Designing a nanobody against 2-keto-3-deoxy-L-rhamnonate aldolase

One aspartate, the last of three in a row on a helix of 2-keto-3-deoxy-L-rhamnonate aldolase, gathers hydrogen bonds from the starting nanobody's CDR2 loop.

Target sequence: MHGIETLKKRIHEGELVIGVSVPLFTKVEHLKEIWEYDDYGFVSTDSQHGAFNEERLVEFCNAAEGFGIPVIFRIKHTYLTFLVGNLLDLGPSGIEVPQVEEETTVEEAVNYFYYPQIGKRSWGGAARVGVGERSDRLEYSNWWNNRGVLWMQIESLRSVAGAHRLVKEGVDCLSWGPADLSFDREGNPQHPLKTDDDCVAHTVKLLDGTGTRLMVRSYDPDLREKYKDMGVTVLLEAPPTNLHLK

Starting nanobody: DVQLVESGGGLVQAGGSLRLSCAASGFTVSDGDIYWGRQAPGKGREWVSGISGSAGSKYYASSVKGRFTISRDNAKNTLYLQMNNLKPEDTALYYCATFRYSPGDEDRYRSYWGQGTQVTVSS

Modelled complex:
């Protein structure tokens, strides 16, 4: 059985881990049915490009925890990275920071994602994942620091070309923003990286030996073997379209 | 308007060879990520082999590595799949496809694929 207890380790060991996108306002019974459709390792939900409220995030993450589902939450904007700890208090198992360009953004994310003495995430919050099983502040903070999943999303040619500079201890993946990367390629037609796969292959090469993995938004389960052969071990797919949800 | 037209399929005995062609129009094969897929009767689609844009990196499903070779001719805007040492398990409808992010009102990936060419491998 997969869940938050094993997700970070599976990523670092290079296992193929498949996640599924689930909109925040998806009914709880539909979340469970989606999760059970395939051998998924995580659910991703988003506030960058959709309606978001914190009360719903708490409800979603509480339901997910009841099913053993790790939730990776993409925050609304890069400049809100200083709020990562506050958003984790609402119950996600991990964070994706969008549109990462700068090493200082990575440093800020790590600083607010982890409790002391790795970072300086502030103590508190009754909705935190796993807090009901741990009675001691130092027990929980150590557990979180070894289980929480942190992703830096890259979406530009600059970040692809320099991906190794965005690697830092505590970052589990660089993740992928193919649409904004396409805009950037269209604005830079002389750049040698011409396609999404050119960019993916380049990033995989730069991450070799670093211990940080690449997460790709693959969408389609038919592409798992393609990405595996490219050296990508964490994939985010669209929800199955053939479920008969009540 | 992307069009992909496959040819070169047929009936062949096990151990034999075939070369498939995919003529592309409305899109330049070196500017996109293009691949071969196949679908056997009663089974889901299977990705077989792909070639990346300008870098030309080649990727293969484990079931075909060492037997199949992908290539392209940019001047003819055509993708090829050389299939050697064919097995009955390779029997399928073979199609070429491109998977592109299609920015627009509903930001989503769209697959473009041809009608396919049938490959039948007899034992």
């Amino acid at each position: 059985m997969h869940g938050i207890e094993t997700l970070k380790k599976r990523i670092h060991e290079g296992e193929l881990v498949i996640g599924v996108s689930v909109p925040l306002f998806t009914k709880v019974e539909h979340l469970k049915e989606i999760w059970e459709y395939d051998d998924y390792g995580f659910v991703s939900t988003d506030s960058q490009h959709g309606a978001f409220n914190e009360e719903r995030l708490v409800e979603f993450c509480n339901a997910a925890e009841g099913f053993g589902i790790p939730v990776i939450f993409r925050i609304k904007h890069t400049y809100l990275t200083f709020l990562v700890g506050n958003l984790l208090d609402l119950g996600p198992s991990g964070i994706e920071v969008p549109q990462v360009e700068e090493e200082t953004t990575v440093e800020e994310a790590v600083n607010y994602f982890y409790y002391p003495q790795i970072g300086k995430r502030s103590w508190g919050g009754a909705a935190r994942v796993g807090v009901g099983e741990r009675s001691d502040r130092l027990e929980y903070s150590n557990w979180w620091n070894n289980r929480g999943v942190l992703w830096m999303q890259i979406e530009s040619l600059r970040s692809v070309a320099g991906a190794h500079r965005l690697v830092k201890e505590g970052v589990d993946c660089l993740s992928w923003g193919p649409a904004d990367l396409s805009f950037d390629r269209e604005g830079n037609p002389q750049h040698p990286l011409k396609t999404d796969d050119d960019c993916v292959a380049h990033t995989v090469k730069l991450l070799d030996g670093t211990g940080t993995r690449l997460m790709v938004r693959s969408y389609d389960p038919d592409l798992r073997e393609k990405y595996k052969d490219m050296g990508v071990t964490v994939l985010l797919e669209a929800p199955p379209t053939n479920l008969h949800l009540k | 308007d992307v069009q992909l037209v496959e040819s070169g399929g047929g009936l062949v005995q096990a151990g034999g060879s075939l070369r498939l062609s995919c003529a592309a129009s409305g899109f330049t094969v070196s500017d996109g990520d293009i691949y071969w897929g196949r679908q056997a009767p009663g089974k889901g689609r299977e990705w077989v082999s792909g070639i990346s844009g300008s870098a030309g990196s080649k990727y293969y499903a484990s079931s075909v590595k060492g037997r199949f070779t992908i290539s392209r001719d940019n001047a003819k805007n055509t993708l090829y799949l050389q299939m050697n040492n064919l097995k009955p398990e390779d029997t399928a409808l073979y199609y070429c496809a491109t998977f592109r992010y299609s920015p627009g009102d509903e930001d989503r990936y769209r697959s473009y694929w041809g009608q396919g060419t049938q490959v039948t491998v007899s034992s």

Every structure and outcome here is computed, with nothing measured in a laboratory. Numbering is sequential along each chain, not an antibody scheme. Substituted residues belong to the binder, and their contact partners to the target.

1. Problem: Serine 52 in CDR2 rests against Asp197 and hydrogen-bonds to that aspartate, Asp198. What does serine 52 to threonine do? Solution: Predicted binding is stronger, and the substitution is kept. Threonine makes the same contacts, while binder Tyr101 gains Pro178 and binder Tyr35 loses Leu223. The branched side chain may steady the loop.

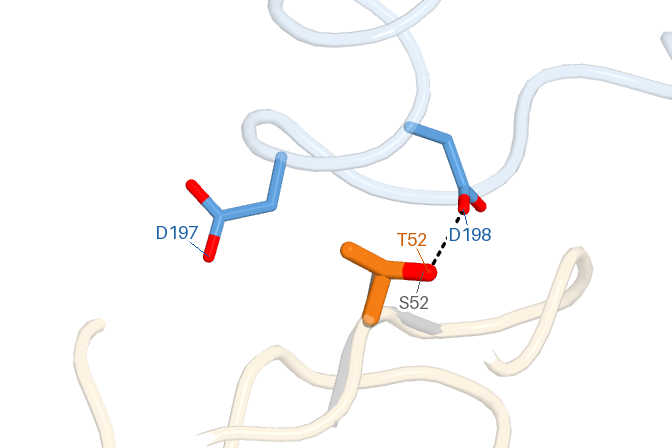
Serine 52 to threonine beside Asp197 and Asp198, with the old side chain gray, the new one orange and target residues blue. Throughout, dashed lines are the polar contacts of just the one model drawn; the text counts only contacts that most of the models share.

2. Problem: Aspartate 31 grazes Lys194 and Thr195, glycine 53 brushes Thr195 and Asp198, and tyrosine 59 lies against Asp229 and Met230. What about aspartate 31 to asparagine, glycine 53 to histidine and tyrosine 59 to arginine? Solution: The mutant scores far below the best design so far and has no reliable placement. Crowding at 53 or lost aromatic packing could be responsible.

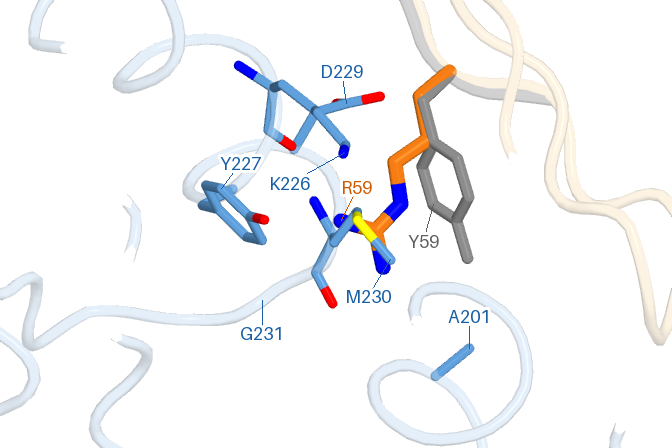
Tyrosine 59 to arginine, overlaid on the earlier pose near target Asp229 and Met230.

3. Problem: Phenylalanine 99 in CDR3 leans on Leu223. How does phenylalanine 99 to arginine fare? Solution: It is expected to be a stronger binder and carries forward. Arginine keeps the Leu223 contact and adds a hydrogen bond to Tyr227. That apparently outweighs the nearby positive Lys226 and the loss of binder Arg45's salt bridge to Asp222.

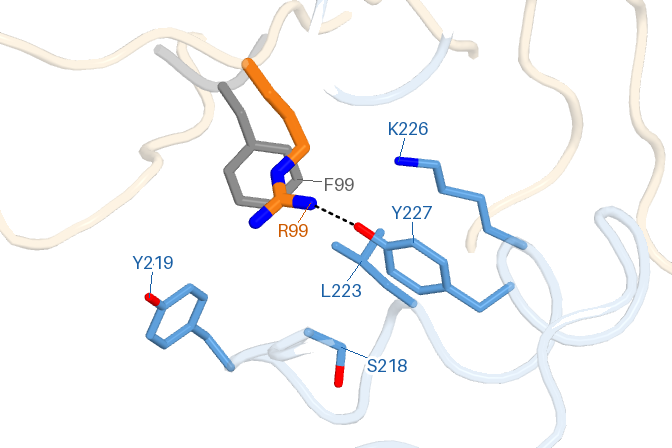
Phenylalanine 99 to arginine among target Leu223, Lys226 and Tyr227.

4. Problem: Threonine 52 contacts Asp197 and Asp198, lysine 58 skims Asp229, and arginine 99 holds Leu223 and Tyr227. What follows from threonine 52 to serine, lysine 58 to isoleucine and arginine 99 to phenylalanine? Solution: Predicted binding is much weaker, and the pose is uncertain. Undoing both earlier gains probably matters, though isoleucine may contribute.

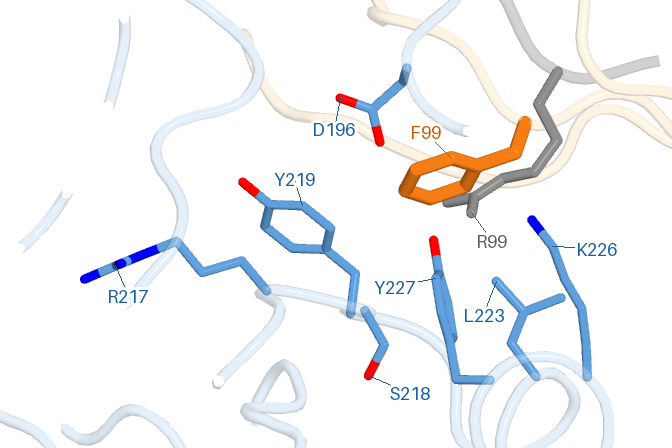
Arginine 99 to phenylalanine near target Leu223 and Tyr227.

5. Problem: Aspartate 33 in CDR1 hydrogen-bonds to Thr195 and the Asp197 backbone, glycine 53's backbone to Asp198, and arginine 99 to Tyr227. What comes of aspartate 33 to threonine, glycine 53 to asparagine and arginine 99 to valine? Solution: A far weaker binder is expected. No dependable pose emerges, perhaps because several hydrogen bonds are disturbed together.

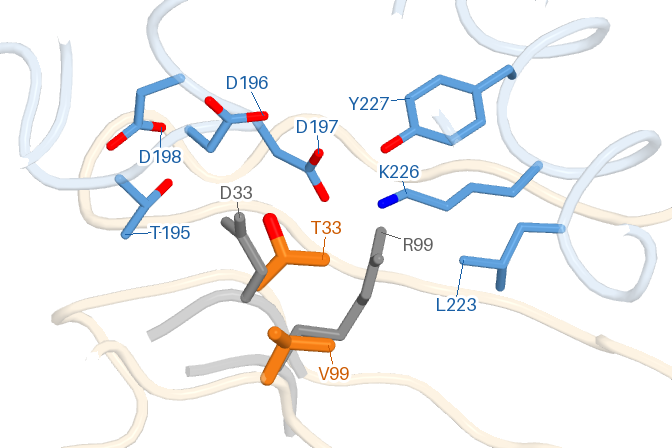
Arginine 99 to valine and aspartate 33 to threonine, overlaid on the earlier pose near target Thr195 and Tyr227.

6. Problem: Aspartate 31 grazes Lys194 and Thr195, arginine 99 meets Leu223 and Tyr227, and tyrosine 101 covers Ala179. How do aspartate 31 to isoleucine, arginine 99 to lysine and tyrosine 101 to phenylalanine compare? Solution: This mutant scores below the best design so far. Lysine and phenylalanine preserve the old contacts, and isoleucine brushes Thr195. Binder Trp47 loses Leu223 and binder Glu46 nears the like-charged Glu225, which may explain the decline.

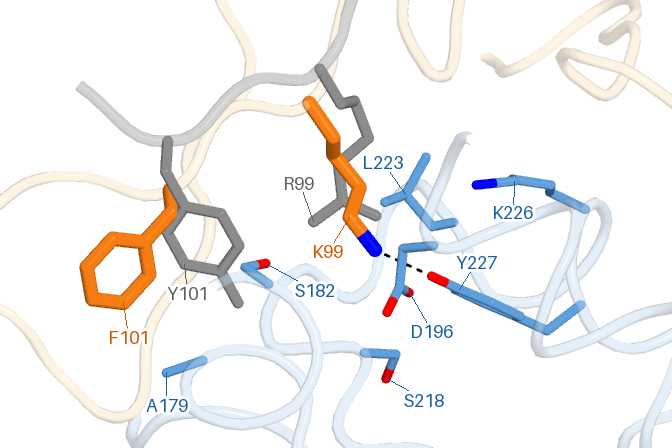
Arginine 99 to lysine and tyrosine 101 to phenylalanine near target Ala179, Leu223 and Tyr227.

7. Problem: Threonine 52 bonds to Asp198 and arginine 99 to Tyr227, while tyrosine 101 touches Ala179. What happens with threonine 52 to arginine, arginine 99 to lysine and tyrosine 101 to leucine? Solution: Predicted binding is far weaker, with no trustworthy pose. Arginine may be too long for position 52, despite its acidic neighbours.

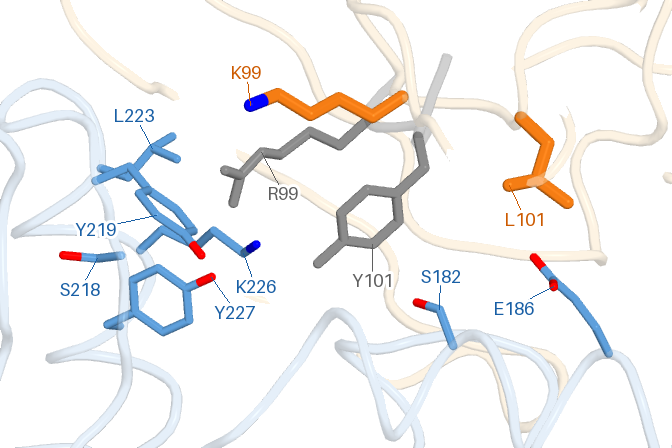
Arginine 99 to lysine and tyrosine 101 to leucine, overlaid on the earlier pose near target Ser182 and Tyr227.

8. Problem: Aspartate 33 hydrogen-bonds to Thr195, while threonine 52 and serine 54 share Asp198. What is the effect of aspartate 33 to serine, threonine 52 to arginine and serine 54 to lysine? Solution: The mutant scores far below the best design so far and cannot be placed reliably. Opposite charge seems a poor replacement for short, closely fitted hydrogen-bonding groups.

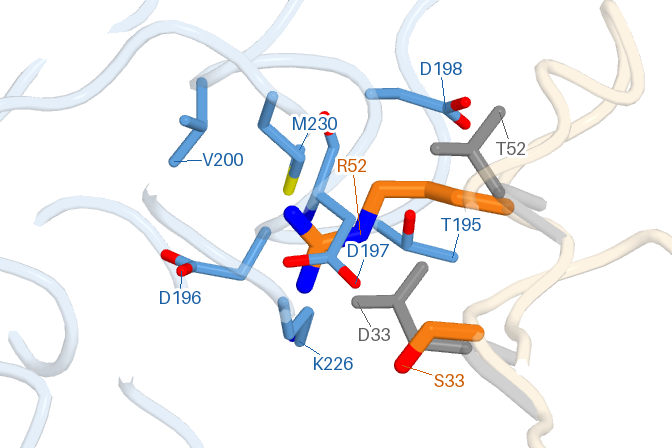
Threonine 52 to arginine and aspartate 33 to serine, overlaid on the earlier pose near target Thr195, Asp197 and Asp198.

9. Problem: Glycine 32 in CDR1 only skims Thr195. Does glycine 32 to serine matter? Solution: Predicted binding is about the same, and glycine stays. Serine touches Thr195 just as lightly, so it seems to add nothing.

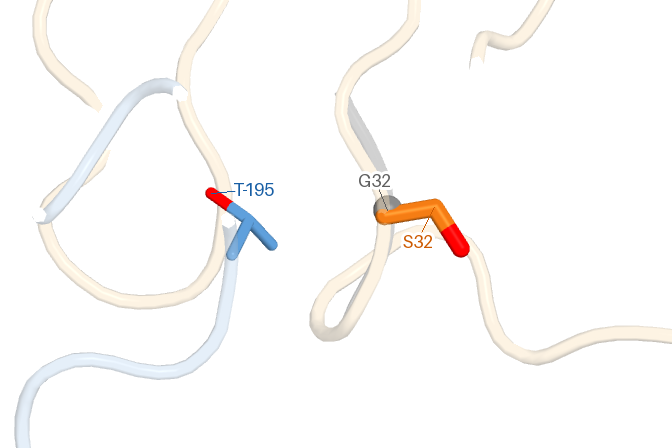
Glycine 32 to serine beside target Thr195.

10. Problem: Threonine 52 engages Asp198, arginine 99 reaches Tyr227, and tyrosine 101 sits on Ala179. What about threonine 52 to asparagine, arginine 99 to tryptophan and tyrosine 101 to methionine? Solution: This is expected to be a much weaker binder. Its pose is too uncertain to read, though disrupted hydrogen bonds at 52 and 99 are plausible causes.

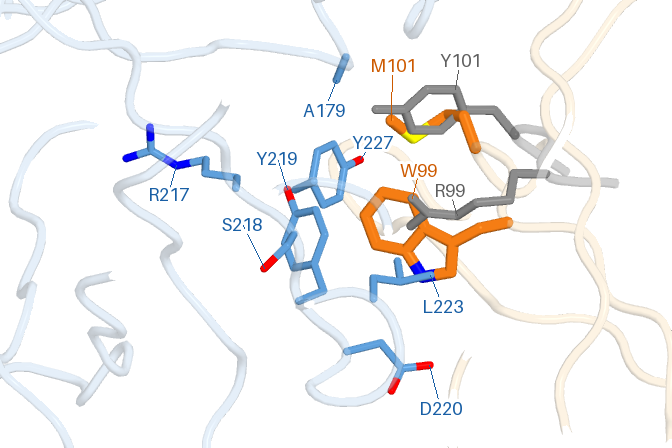
Arginine 99 to tryptophan and tyrosine 101 to methionine near target Ala179, Leu223 and Tyr227.

11. Problem: Serine 54 touches Lys194 and hydrogen-bonds to Asp198 and the Pro192 backbone. What does serine 54 to aspartate bring? Solution: Predicted binding is weaker. Only its backbone bond to Asp198 survives, and binder Ala55 loses its own. Aspartate lacks serine's donor hydroxyl and probably repels Asp198.

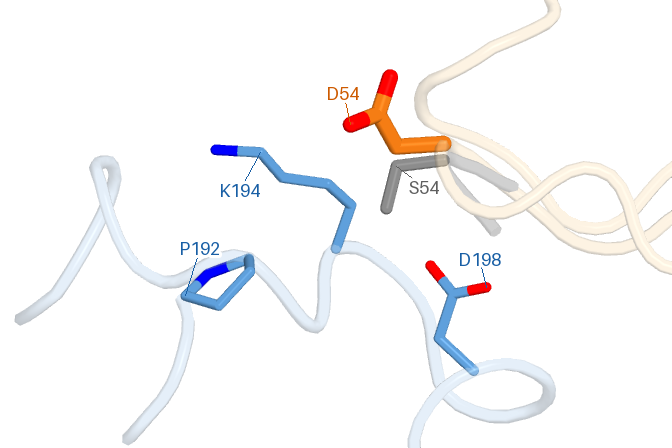
Serine 54 to aspartate beside target Pro192, Lys194 and Asp198.

12. Problem: Alanine 55 bonds to Asp198 through its backbone; in CDR3, aspartate 107 grazes Tyr219 and serine 111 has no lasting partner. How do alanine 55 to leucine, aspartate 107 to tyrosine and serine 111 to lysine fare? Solution: The mutant scores above the best design so far and replaces it. Leucine keeps the backbone bond and nestles against Leu193 and Asp198, tyrosine meets Ser21 and Tyr219, and lysine forms a salt bridge with Asp220. Any of these could contribute.

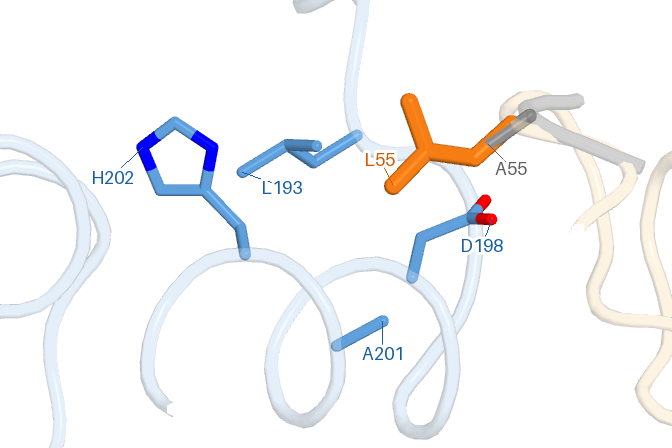
Alanine 55 to leucine near target Leu193 and Asp198.

13. Problem: Serine 102 in CDR3 makes no regular target contact. What does serine 102 to aspartate change? Solution: It scores about level with the best design so far and is not kept. Aspartate also finds no partner, which probably explains the tie.

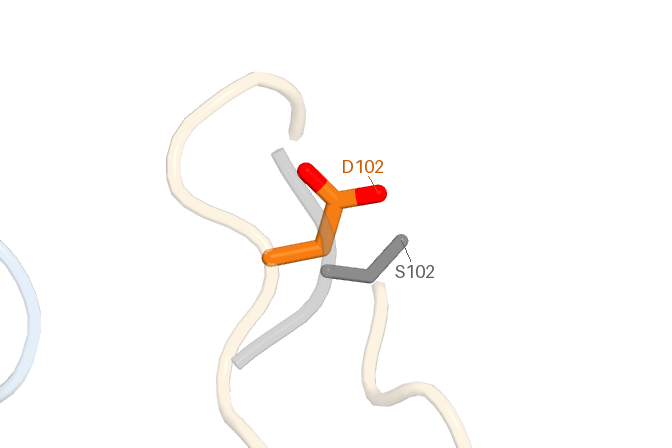
Serine 102 to aspartate, with no target residue close enough to draw.

14. Problem: Serine 54 bonds to Pro192, Lys194 and Asp198, leucine 55 touches Leu193, and arginine 99 bonds to Tyr227 and the Ser218 backbone. What results from serine 54 to phenylalanine, leucine 55 to isoleucine and arginine 99 to glutamate? Solution: Predicted binding is much weaker. Phenylalanine and isoleucine keep their backbone bonds to Asp198, but the hydroxyl's bonds and the Leu193 contact vanish, and glutamate scarcely reaches Leu223 and Lys226. These losses probably add up.

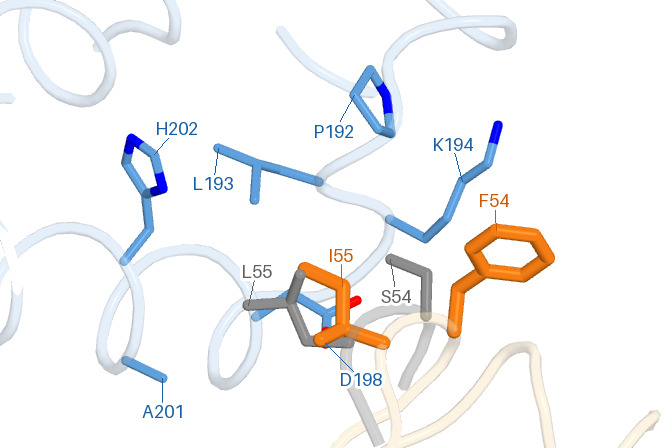
Serine 54 to phenylalanine and leucine 55 to isoleucine near target Leu193, Lys194 and Asp198.

15. Problem: Tyrosine 107 lies against Ser21 and Tyr219. How does tyrosine 107 to leucine compare? Solution: Predicted binding is essentially unchanged, so tyrosine stays. Leucine settles on Asp220, while binder Glu106 gains Thr241 and binder Arg108 gains Tyr219, suggesting that the loop compensates.

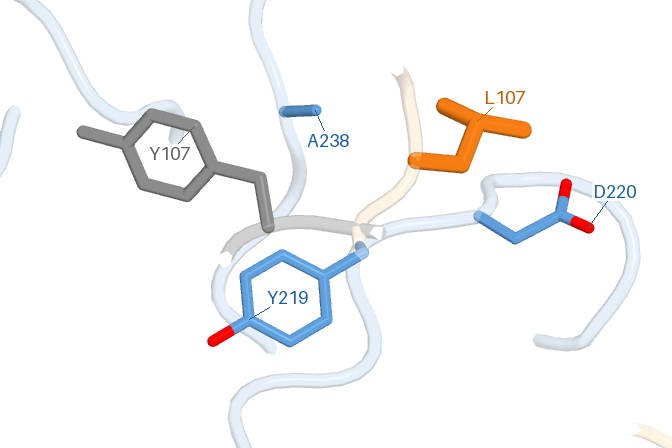
Tyrosine 107 to leucine near target Tyr219, Asp220 and Ala238, with the old binder overlaid on the new pose.

16. Problem: Isoleucine 34 in CDR1 and serine 102 lack stable target partners, and arginine 108 in CDR3 brushes Tyr219 and Thr241. What about isoleucine 34 to methionine, serine 102 to aspartate and arginine 108 to glycine? Solution: A stronger binder is expected, and all three are kept. None holds a target contact, so the interface does not explain the gain. Aspartate 102 alone was neutral, which points tentatively to the other two.

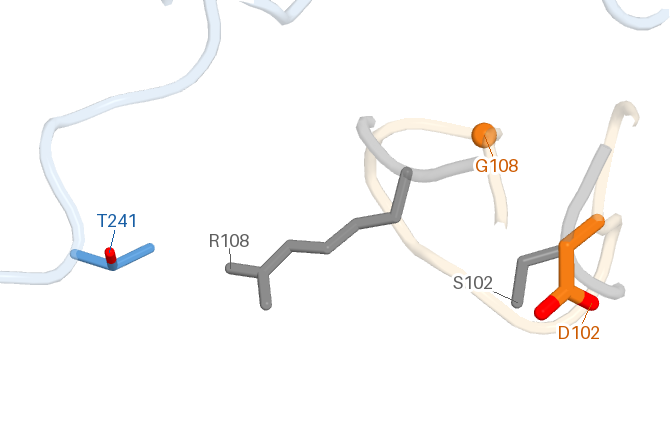
Arginine 108 to glycine and serine 102 to aspartate, with target Thr241.

Mutant 16 is the best design overall, with predicted binding far stronger than at the start. It carries Met34, Thr52, Leu55, Arg99, Asp102, Tyr107, Gly108 and Lys111.

Final nanobody: DVQLVESGGGLVQAGGSLRLSCAASGFTVSDGDMYWGRQAPGKGREWVSGITGSLGSKYYASSVKGRFTISRDNAKNTLYLQMNNLKPEDTALYYCATRRYDPGDEYGYRKYWGQGTQVTVSS

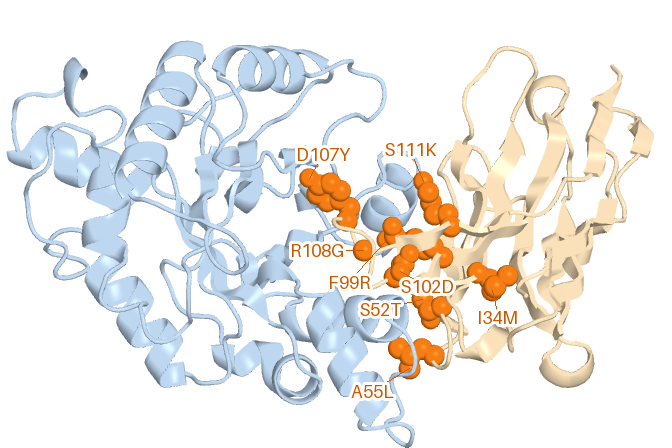
The final complex, with the target pale blue, the binder pale orange and side chains changed from the start as orange spheres.

The predictions favor short hydroxyl side chains, binder Thr52 and Ser54, around target Asp198, supported by backbone bonds from binder Gly53 and Leu55 and by binder Asp33 on Thr195. At binder position 99 they favor arginine, which both lies along Leu223 and hydrogen-bonds to Tyr227. Binder Trp47, Tyr59 and Lys65 cover the target helix from Glu225 to Met230, and binder Tyr101 covers Ala179. Packing groups at binder positions 55 and 107 and a positive charge at 111 are favored as a set.

The predictions disfavor an acid at binder position 54, and combinations that put larger side chains at 52 to 54 or replace binder Arg99. Even beside the target's run of aspartates, fitted hydrogen bonds appear to matter more than added positive charge.